Designing a minibinder against the methionine sulfoxide reductase MsrB

A tryptophan sits in a surface loop of the bacterial peptide methionine sulfoxide reductase MsrB, near a cysteine and among other aromatic rings. This patch of an enzyme that repairs oxidized methionine is the target for a 64-residue minibinder.

Target sequence: MTEIVAAGPFYPAEESHQNYYRKDPGSYRRYRRGSGRDDFIAKHWGTKKNHKQLKEQLTPIQYEVTQKSGTEPPFQNAYWDNKKPGIYVDLVSGEPLFSTTDQYDAGCGWPSFTRPISTHRLVTHPDNTLGMFRTEVRSKLGDAHLGHVFTEPTGTRFCINSAALRFIPKEDLEKEGYGEYLALFQQDAQ

Starting binder: MRHRRRRYEVRAYTYPLQIFPTLEMLLEVARYQARKARGRYVLYFFERGGEPWVRIFAIREVEQ

Predicted starting complex, target first:
Amino acid sequence: MTEIVAAGPFYPAEESHQNYYRKDPGSYRRYRRGSGRDDFIAKHWGTKKNHKQLKEQLTPIQYEVTQKSGTEPPFQNAYWDNKKPGIYVDLVSGEPLFSTTDQYDAGCGWPSFTRPISTHRLVTHPDNTLGMFRTEVRSKLGDAHLGHVFTEPTGTRFCINSAALRFIPKEDLEKEGYGEYLALFQQDAQ
Amino acid sequence: MRHRRRRYEVRAYTYPLQIFPTLEMLLEVARYQARKARGRYVLYFFERGGEPWVRIFAIREVEQ
């Protein structure tokens, strides 16, 4: 049998990944008053968690992921191969978490992102539940398990469960009250 | 005319091992990469900075 040829060199550890969180897109926030977003924030992010209501409103896999820190199967989830431009909002609170502009095909069978829309909407915790150290990522307002974040030589990878997210296509952003995020999809000006 | 040696196209996909909560999930990803490459896979486990990593080689035999 002929020898296998490696595709590339072994990656060394990199130190540049600490800045992947990127600054908050503050210019996008200037449109909130005109989008109906304030009503959405008051309705969804001001509510206290009610596990009985969540269990009734969420599918079993959505509840298992967001409330019980489960991991859905690779390639058997809604957004692992999504190619449509748009944003992902927290399933519980509705607050925007990730954009397809930061999404990439990691080949791992889950949606992967280089950074969130805003780091202040996420919290991280140590996670040693599998006998291996991982860093859990949760939504701050919704208090939902999203997935894990990993540091790699090329930067940060957020590996996120589709069942924690609701996708809003670019063409629906305005009518769903997320019109301020349309600016994420504008082509570069001269 | 001489006989052609077998040739292989190889793609490597490198991950922190901790991405995969179970071995079966790692194998599902490896099988996917192999199917996408129309080939087979080989797994290579290694350490980087004391952390466990896995590299999935997706290998396709290519004819001349």

Every structure and binding effect described here is a computer prediction, not a measurement. Each design is made from, and compared with, the best one so far, called the template. All mutations are in the binder.

What does arginine do in place of Tyr13, a first-strand residue with no lasting hold on the target?

Result: Predicted affinity is about the same, and the template stays. In a shifted pose, Arg13 forms a salt bridge with the target's Asp105 and hydrogen bonds to Thr2 and the backbone of Asp105 and Ala106. The cost of pulling charged groups out of water may cancel the benefit.

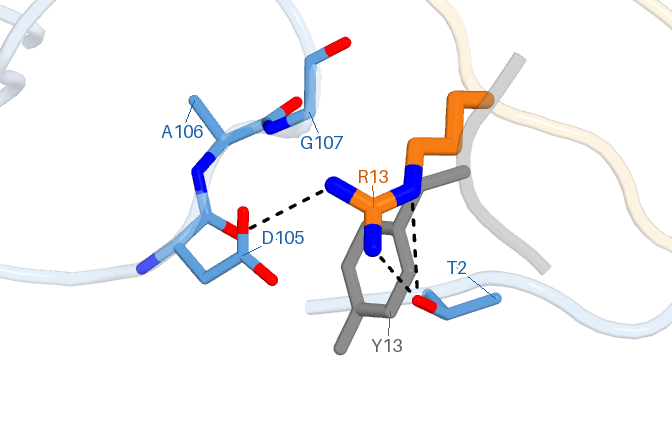
Arginine in place of Tyr13 near the target's Thr2, Asp105, Ala106 and Gly107, with the old side chain gray, the new one orange and target residues blue. Here and below, any dashes link polar atoms that lie close in one sampled model; the description keeps to bonds found in a majority of the models.

In the binder's helix, Val29 rests against the target's Pro74, Phe75 and Cys108, while Gln33 hydrogen bonds to the backbone of Gly107. What follows from tryptophan in place of Val29 and tyrosine in place of Gln33?

Result: The pair is strongly disfavored by the calculation, which finds no reliable binding arrangement. The rings may be too bulky here, though either could be responsible.

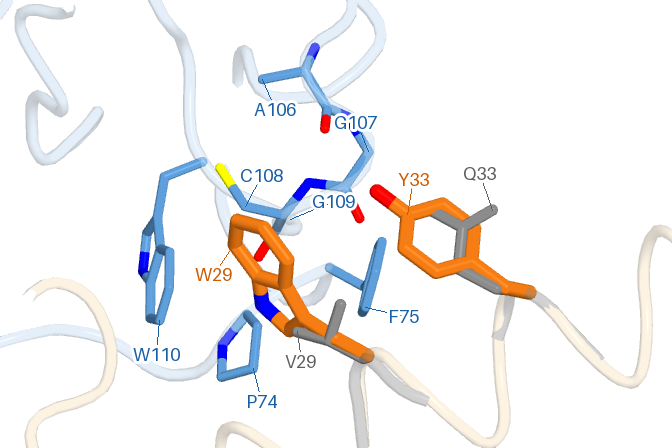
Tryptophan in place of Val29 and tyrosine in place of Gln33, overlaid on the template pose near the target's Pro74, Phe75, Gly107 and Cys108.

Arg11, on the first strand, has no regular target partner, and the helix's Glu28 touches the target's Pro74. How does a design fare with lysine in place of Arg11 and arginine in place of Glu28?

Result: It is expected to be a weaker binder and is set aside. The pose differs, yet Arg28 still touches Pro74 and Lys11 stays free, so these contacts leave the loss unexplained.

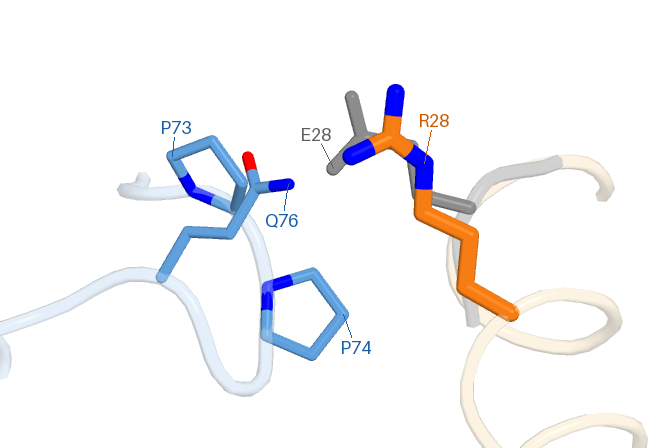
Arginine in place of Glu28 beside the target's Pro73, Pro74 and Gln76.

Pro16, in the first strand, lies against the target's Phe150 and Glu152. What about arginine in its place?

Result: Predicted affinity is lower, and the pose becomes uncertain. Despite the nearby negative charge, proline's compact, rigid ring probably suits this spot better than a long, flexible chain.

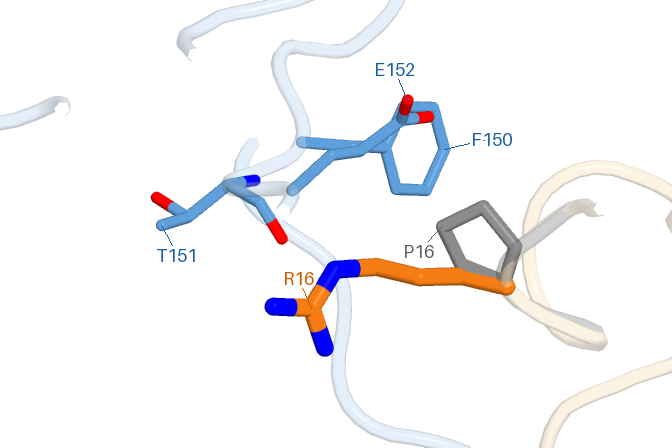
Arginine in place of Pro16, overlaid on the template pose by the target's Phe150, Thr151 and Glu152.

Ile19 reaches from a binder loop to the target's Trp110, Phe150 and Arg157. What happens with proline in place of Ile19?

Result: This design is expected to be a much weaker binder, with no dependable pose. Proline probably cannot fill the space between the aromatic rings, and it may distort the loop.

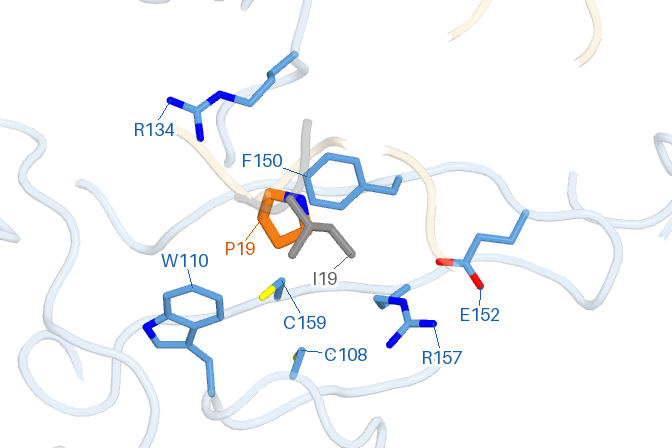
Proline in place of Ile19, overlaid on the template pose among the target's Trp110, Phe150 and Arg157.

Back in the helix, Tyr32 leans on the target's Phe75 and Trp80, between Val29 at Pro74 and Gln33 at Gly107. What comes of glutamine in place of Val29, aspartate in place of Tyr32 and glutamate in place of Gln33?

Result: Predicted affinity is far lower, and no convincing complex emerges. Polar and charged groups likely match this largely nonpolar surface poorly, but the three effects cannot be separated.

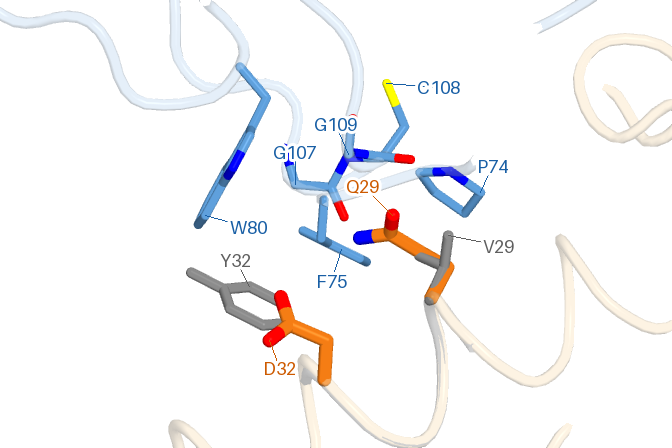
Glutamine in place of Val29 and aspartate in place of Tyr32, overlaid on the template pose near the target's Pro74, Phe75 and Trp80.

Gln33 bonds to the target's Gly107 backbone, whereas Phe46, on the second strand, makes no sustained target contact. What is the effect of asparagine in place of Gln33 and tyrosine in place of Phe46?

Result: The calculation disfavors the design and cannot place it with confidence. The shorter amide may fall short of Gly107, although Tyr46 could also matter.

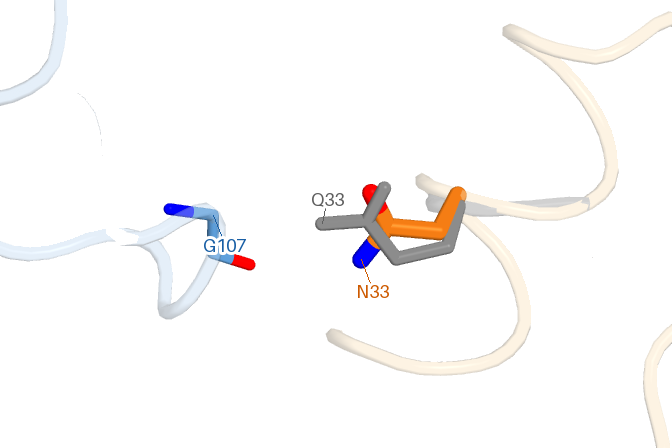
Asparagine in place of Gln33, overlaid on the template pose beside the target's Gly107.

Does valine in place of Tyr8, a first-strand residue clear of the target, make a difference?

Result: Predicted affinity is essentially unchanged, so Tyr8 stays. The pose shifts, but valine is also outside the interface, which probably explains the tolerance.

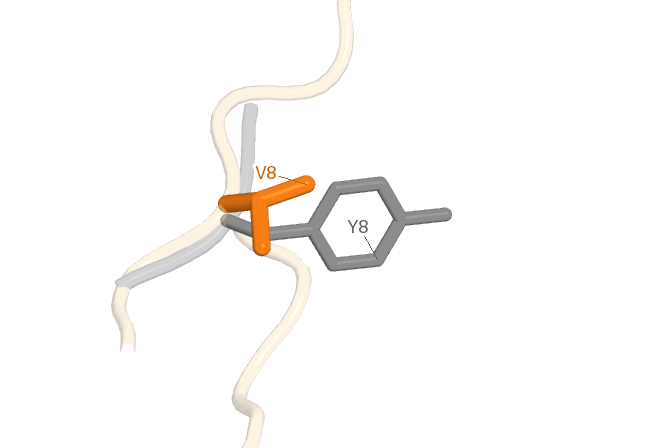
Valine in place of Tyr8, with the old binder overlaid on the new pose and no target residue close enough to draw.

Tyr32 contacts the target's Phe75 and Trp80, while Phe45, in the second strand, has no consistent partner. What of histidine in place of Tyr32 with glutamine in place of Phe45?

Result: The calculation favors this design, which becomes the template. His32 keeps Phe75 but loses Trp80, and Gln45 finds no stable contact. As the pose shifts, the binder's Gln18 gains a backbone hydrogen bond to the target's Arg134. That may help, but neither mutation can be credited alone.

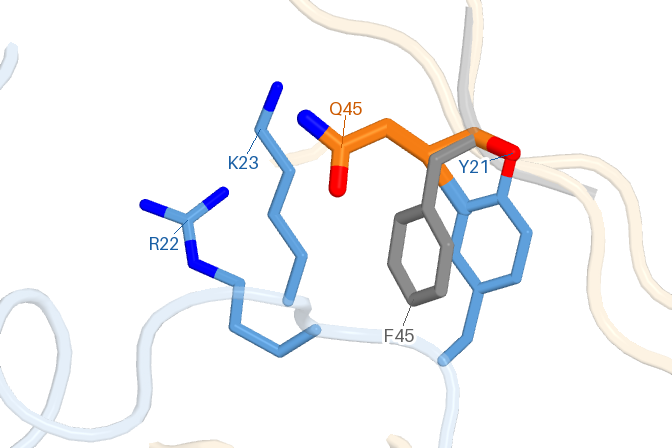
Glutamine in place of Phe45 near the target's Tyr21, Arg22 and Lys23, with the old binder overlaid on the new pose.

Arg11 still does not engage the target. What does glutamate in its place do?

Result: The design is expected to bind about as well, and Arg11 is retained. The pose moves, but Glu11 is equally unengaged, suggesting that charge matters little here.

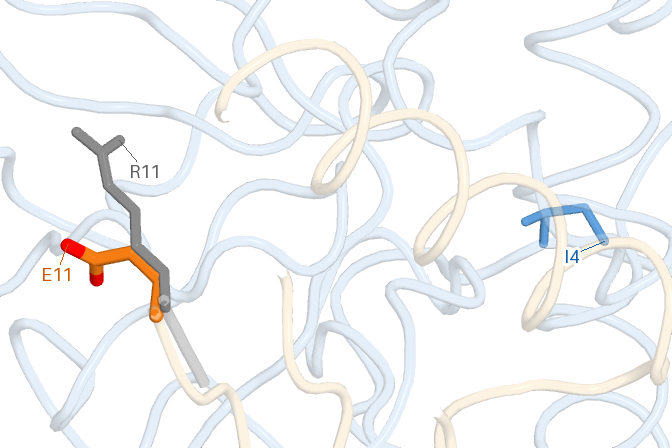
Glutamate in place of Arg11 near the target's Ile4.

The loop residue Gln18 lies on the target's Met132 and Arg134, with its backbone hydrogen bonded to the latter. How does proline fare in place of Gln18?

Result: Predicted affinity is higher, and this is the new template. Pro18 preserves those interactions, and a shift in pose brings the binder's Leu17 against Met132. Proline restricts backbone rotation, so it may hold the loop in a shape ready for binding.

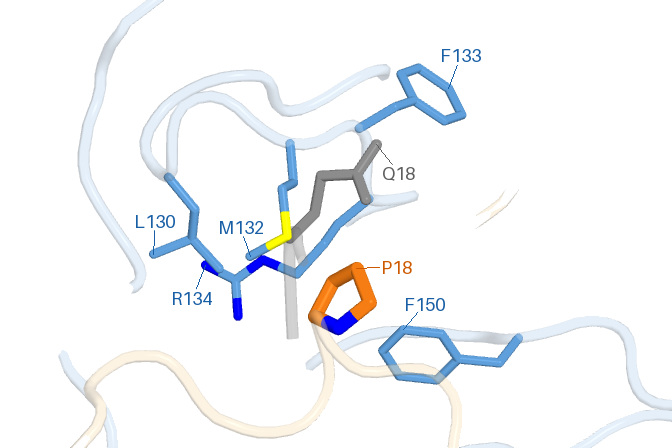
Proline in place of Gln18 beside the target's Met132, Phe133 and Arg134.

With Pro16 against the target's Phe150 and Glu152, and Gln33 bonded to Gly107, what follows from tyrosine in place of Pro16 and valine in place of Gln33?

Result: A much weaker binder is expected, and its placement is unresolved. Tyrosine lacks proline's backbone constraint, and valine's side chain cannot hydrogen bond. Either loss could be to blame.

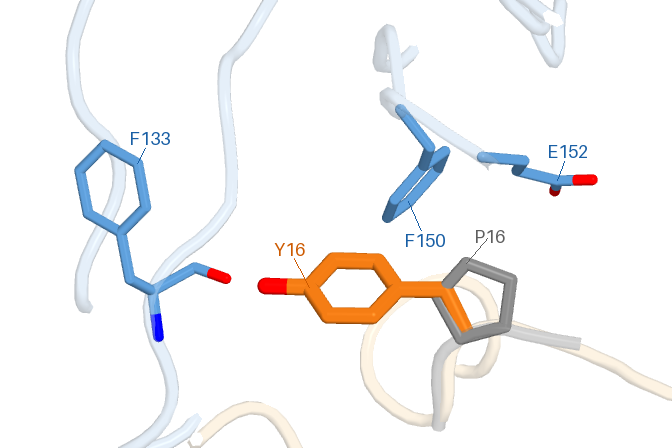
Tyrosine in place of Pro16, overlaid on the template pose near the target's Phe133, Phe150 and Glu152.

The first strand's Tyr15 hydrogen bonds to the target backbone from Ala106 to Cys108 and rests against Cys108 and Arg157. Leu23, in the helix, makes no lasting target contact. What happens with arginine in place of Tyr15 and methionine in place of Leu23?

Result: The calculation heavily disfavors the pair. Arg15 retains the bond to Ala106, loses those to Gly107 and Cys108, and brings positive charge close to Arg157. The binder shifts, and its Ile19 and Arg48 part from the target's Arg157 and Pro153. Repulsion is a plausible cause, though Met23, still outside the interface, is not tested separately.

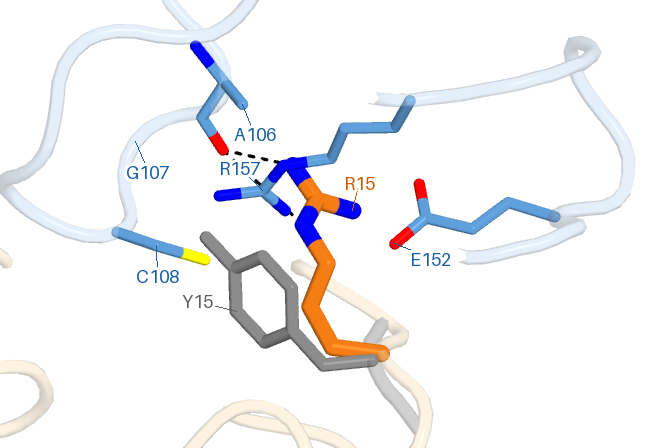
Arginine in place of Tyr15 near the target's Ala106, Cys108 and Arg157, with the old binder overlaid on the new pose.

Ile19 touches the target's Trp110, Phe150 and Arg157, while Tyr13 and the second strand's Tyr41 have no regular partners. What about arginine in place of Tyr13, leucine in place of Ile19 and glycine in place of Tyr41?

Result: The design is expected to be a stronger binder, and all three mutations enter the template. Leu19 keeps isoleucine's contacts and adds the target's Cys108 and Cys159. Arg13 bonds to the backbone of Asp105 and Ala106, and Gly41 stays unengaged. In the shifted pose, His32 reaches Trp80 and Tyr15 loses its bond to Cys108. Leucine's different branching may fill the site better, and Arg13 alone made little difference earlier, but the credit cannot be assigned.

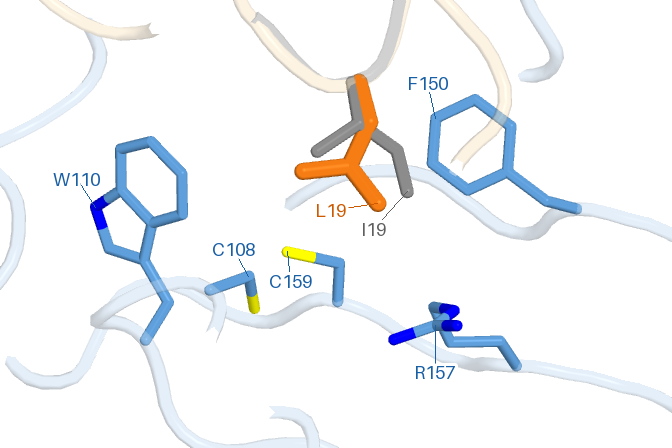
Leucine in place of Ile19 among the target's Cys108, Trp110, Phe150, Arg157 and Cys159, with the old binder overlaid on the new pose.

Pro18 now rests on the target's Met132 and Arg134. What does leucine do in place of Pro18?

Result: Predicted affinity is much lower, and proline stays. Leu18 keeps both partners, adds the target's His17 and Leu130, and makes a backbone hydrogen bond to Arg134. These contacts do not explain the drop. Since proline also outperforms glutamine here, loop rigidity may matter more than added contact.

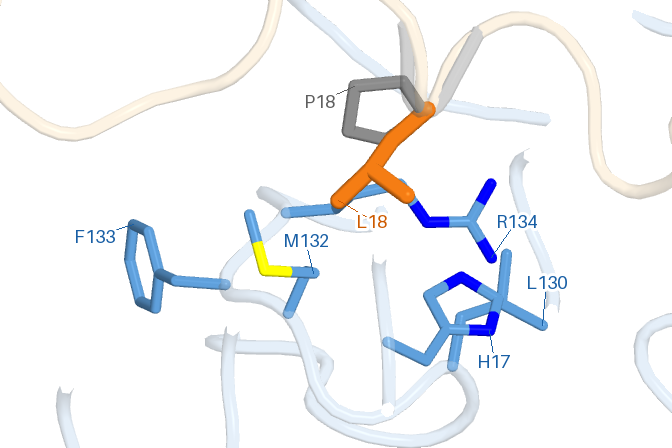
Leucine in place of Pro18 near the target's His17, Leu130, Met132 and Arg134, with the old binder overlaid on the new pose.

The best design carries Arg13, Pro18, Leu19, His32, Gly41 and Gln45. It has a confidently modelled interface and is expected to be a much stronger binder than the starting design.

Final binder: MRHRRRRYEVRARTYPLPLFPTLEMLLEVARHQARKARGRGVLYQFERGGEPWVRIFAIREVEQ

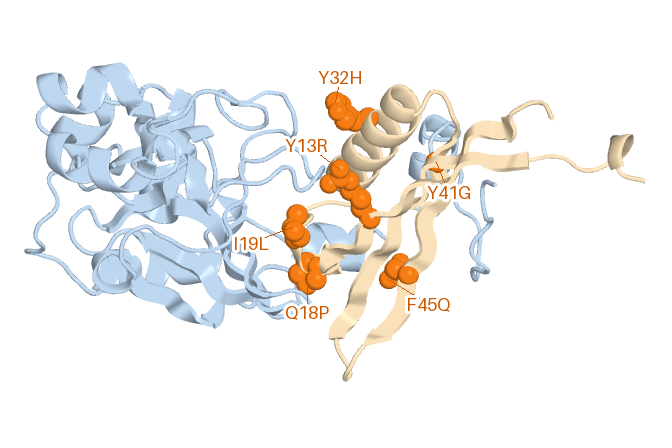
The final complex, with the target pale blue, the binder pale orange and side chains that differ from the start as orange spheres.

What, then, does MsrB want from a binder? The predictions favor a branched hydrophobic side chain at binder position 19, between the target's Trp110 and Phe150, with prolines at 16 and 18 against Phe150 and Met132. They favor keeping Tyr15 and Gln33, which hydrogen bond to the target backbone around Gly107. On the helix, the favored designs set a small nonpolar residue at 29 and an aromatic ring at 32 against the target's Phe75 and its neighbors, although these positions change only alongside others. Binder positions 8 and 11 appear tolerant, and a salt bridge from 13 brings no clear predicted gain by itself.

The calculations argue against proline at 19, leucine at 18 and large side chains at 16. More tentatively, they disfavor positive charge at 15 beside the target's Arg157, and bulkier or acidic replacements along the helix's binding face.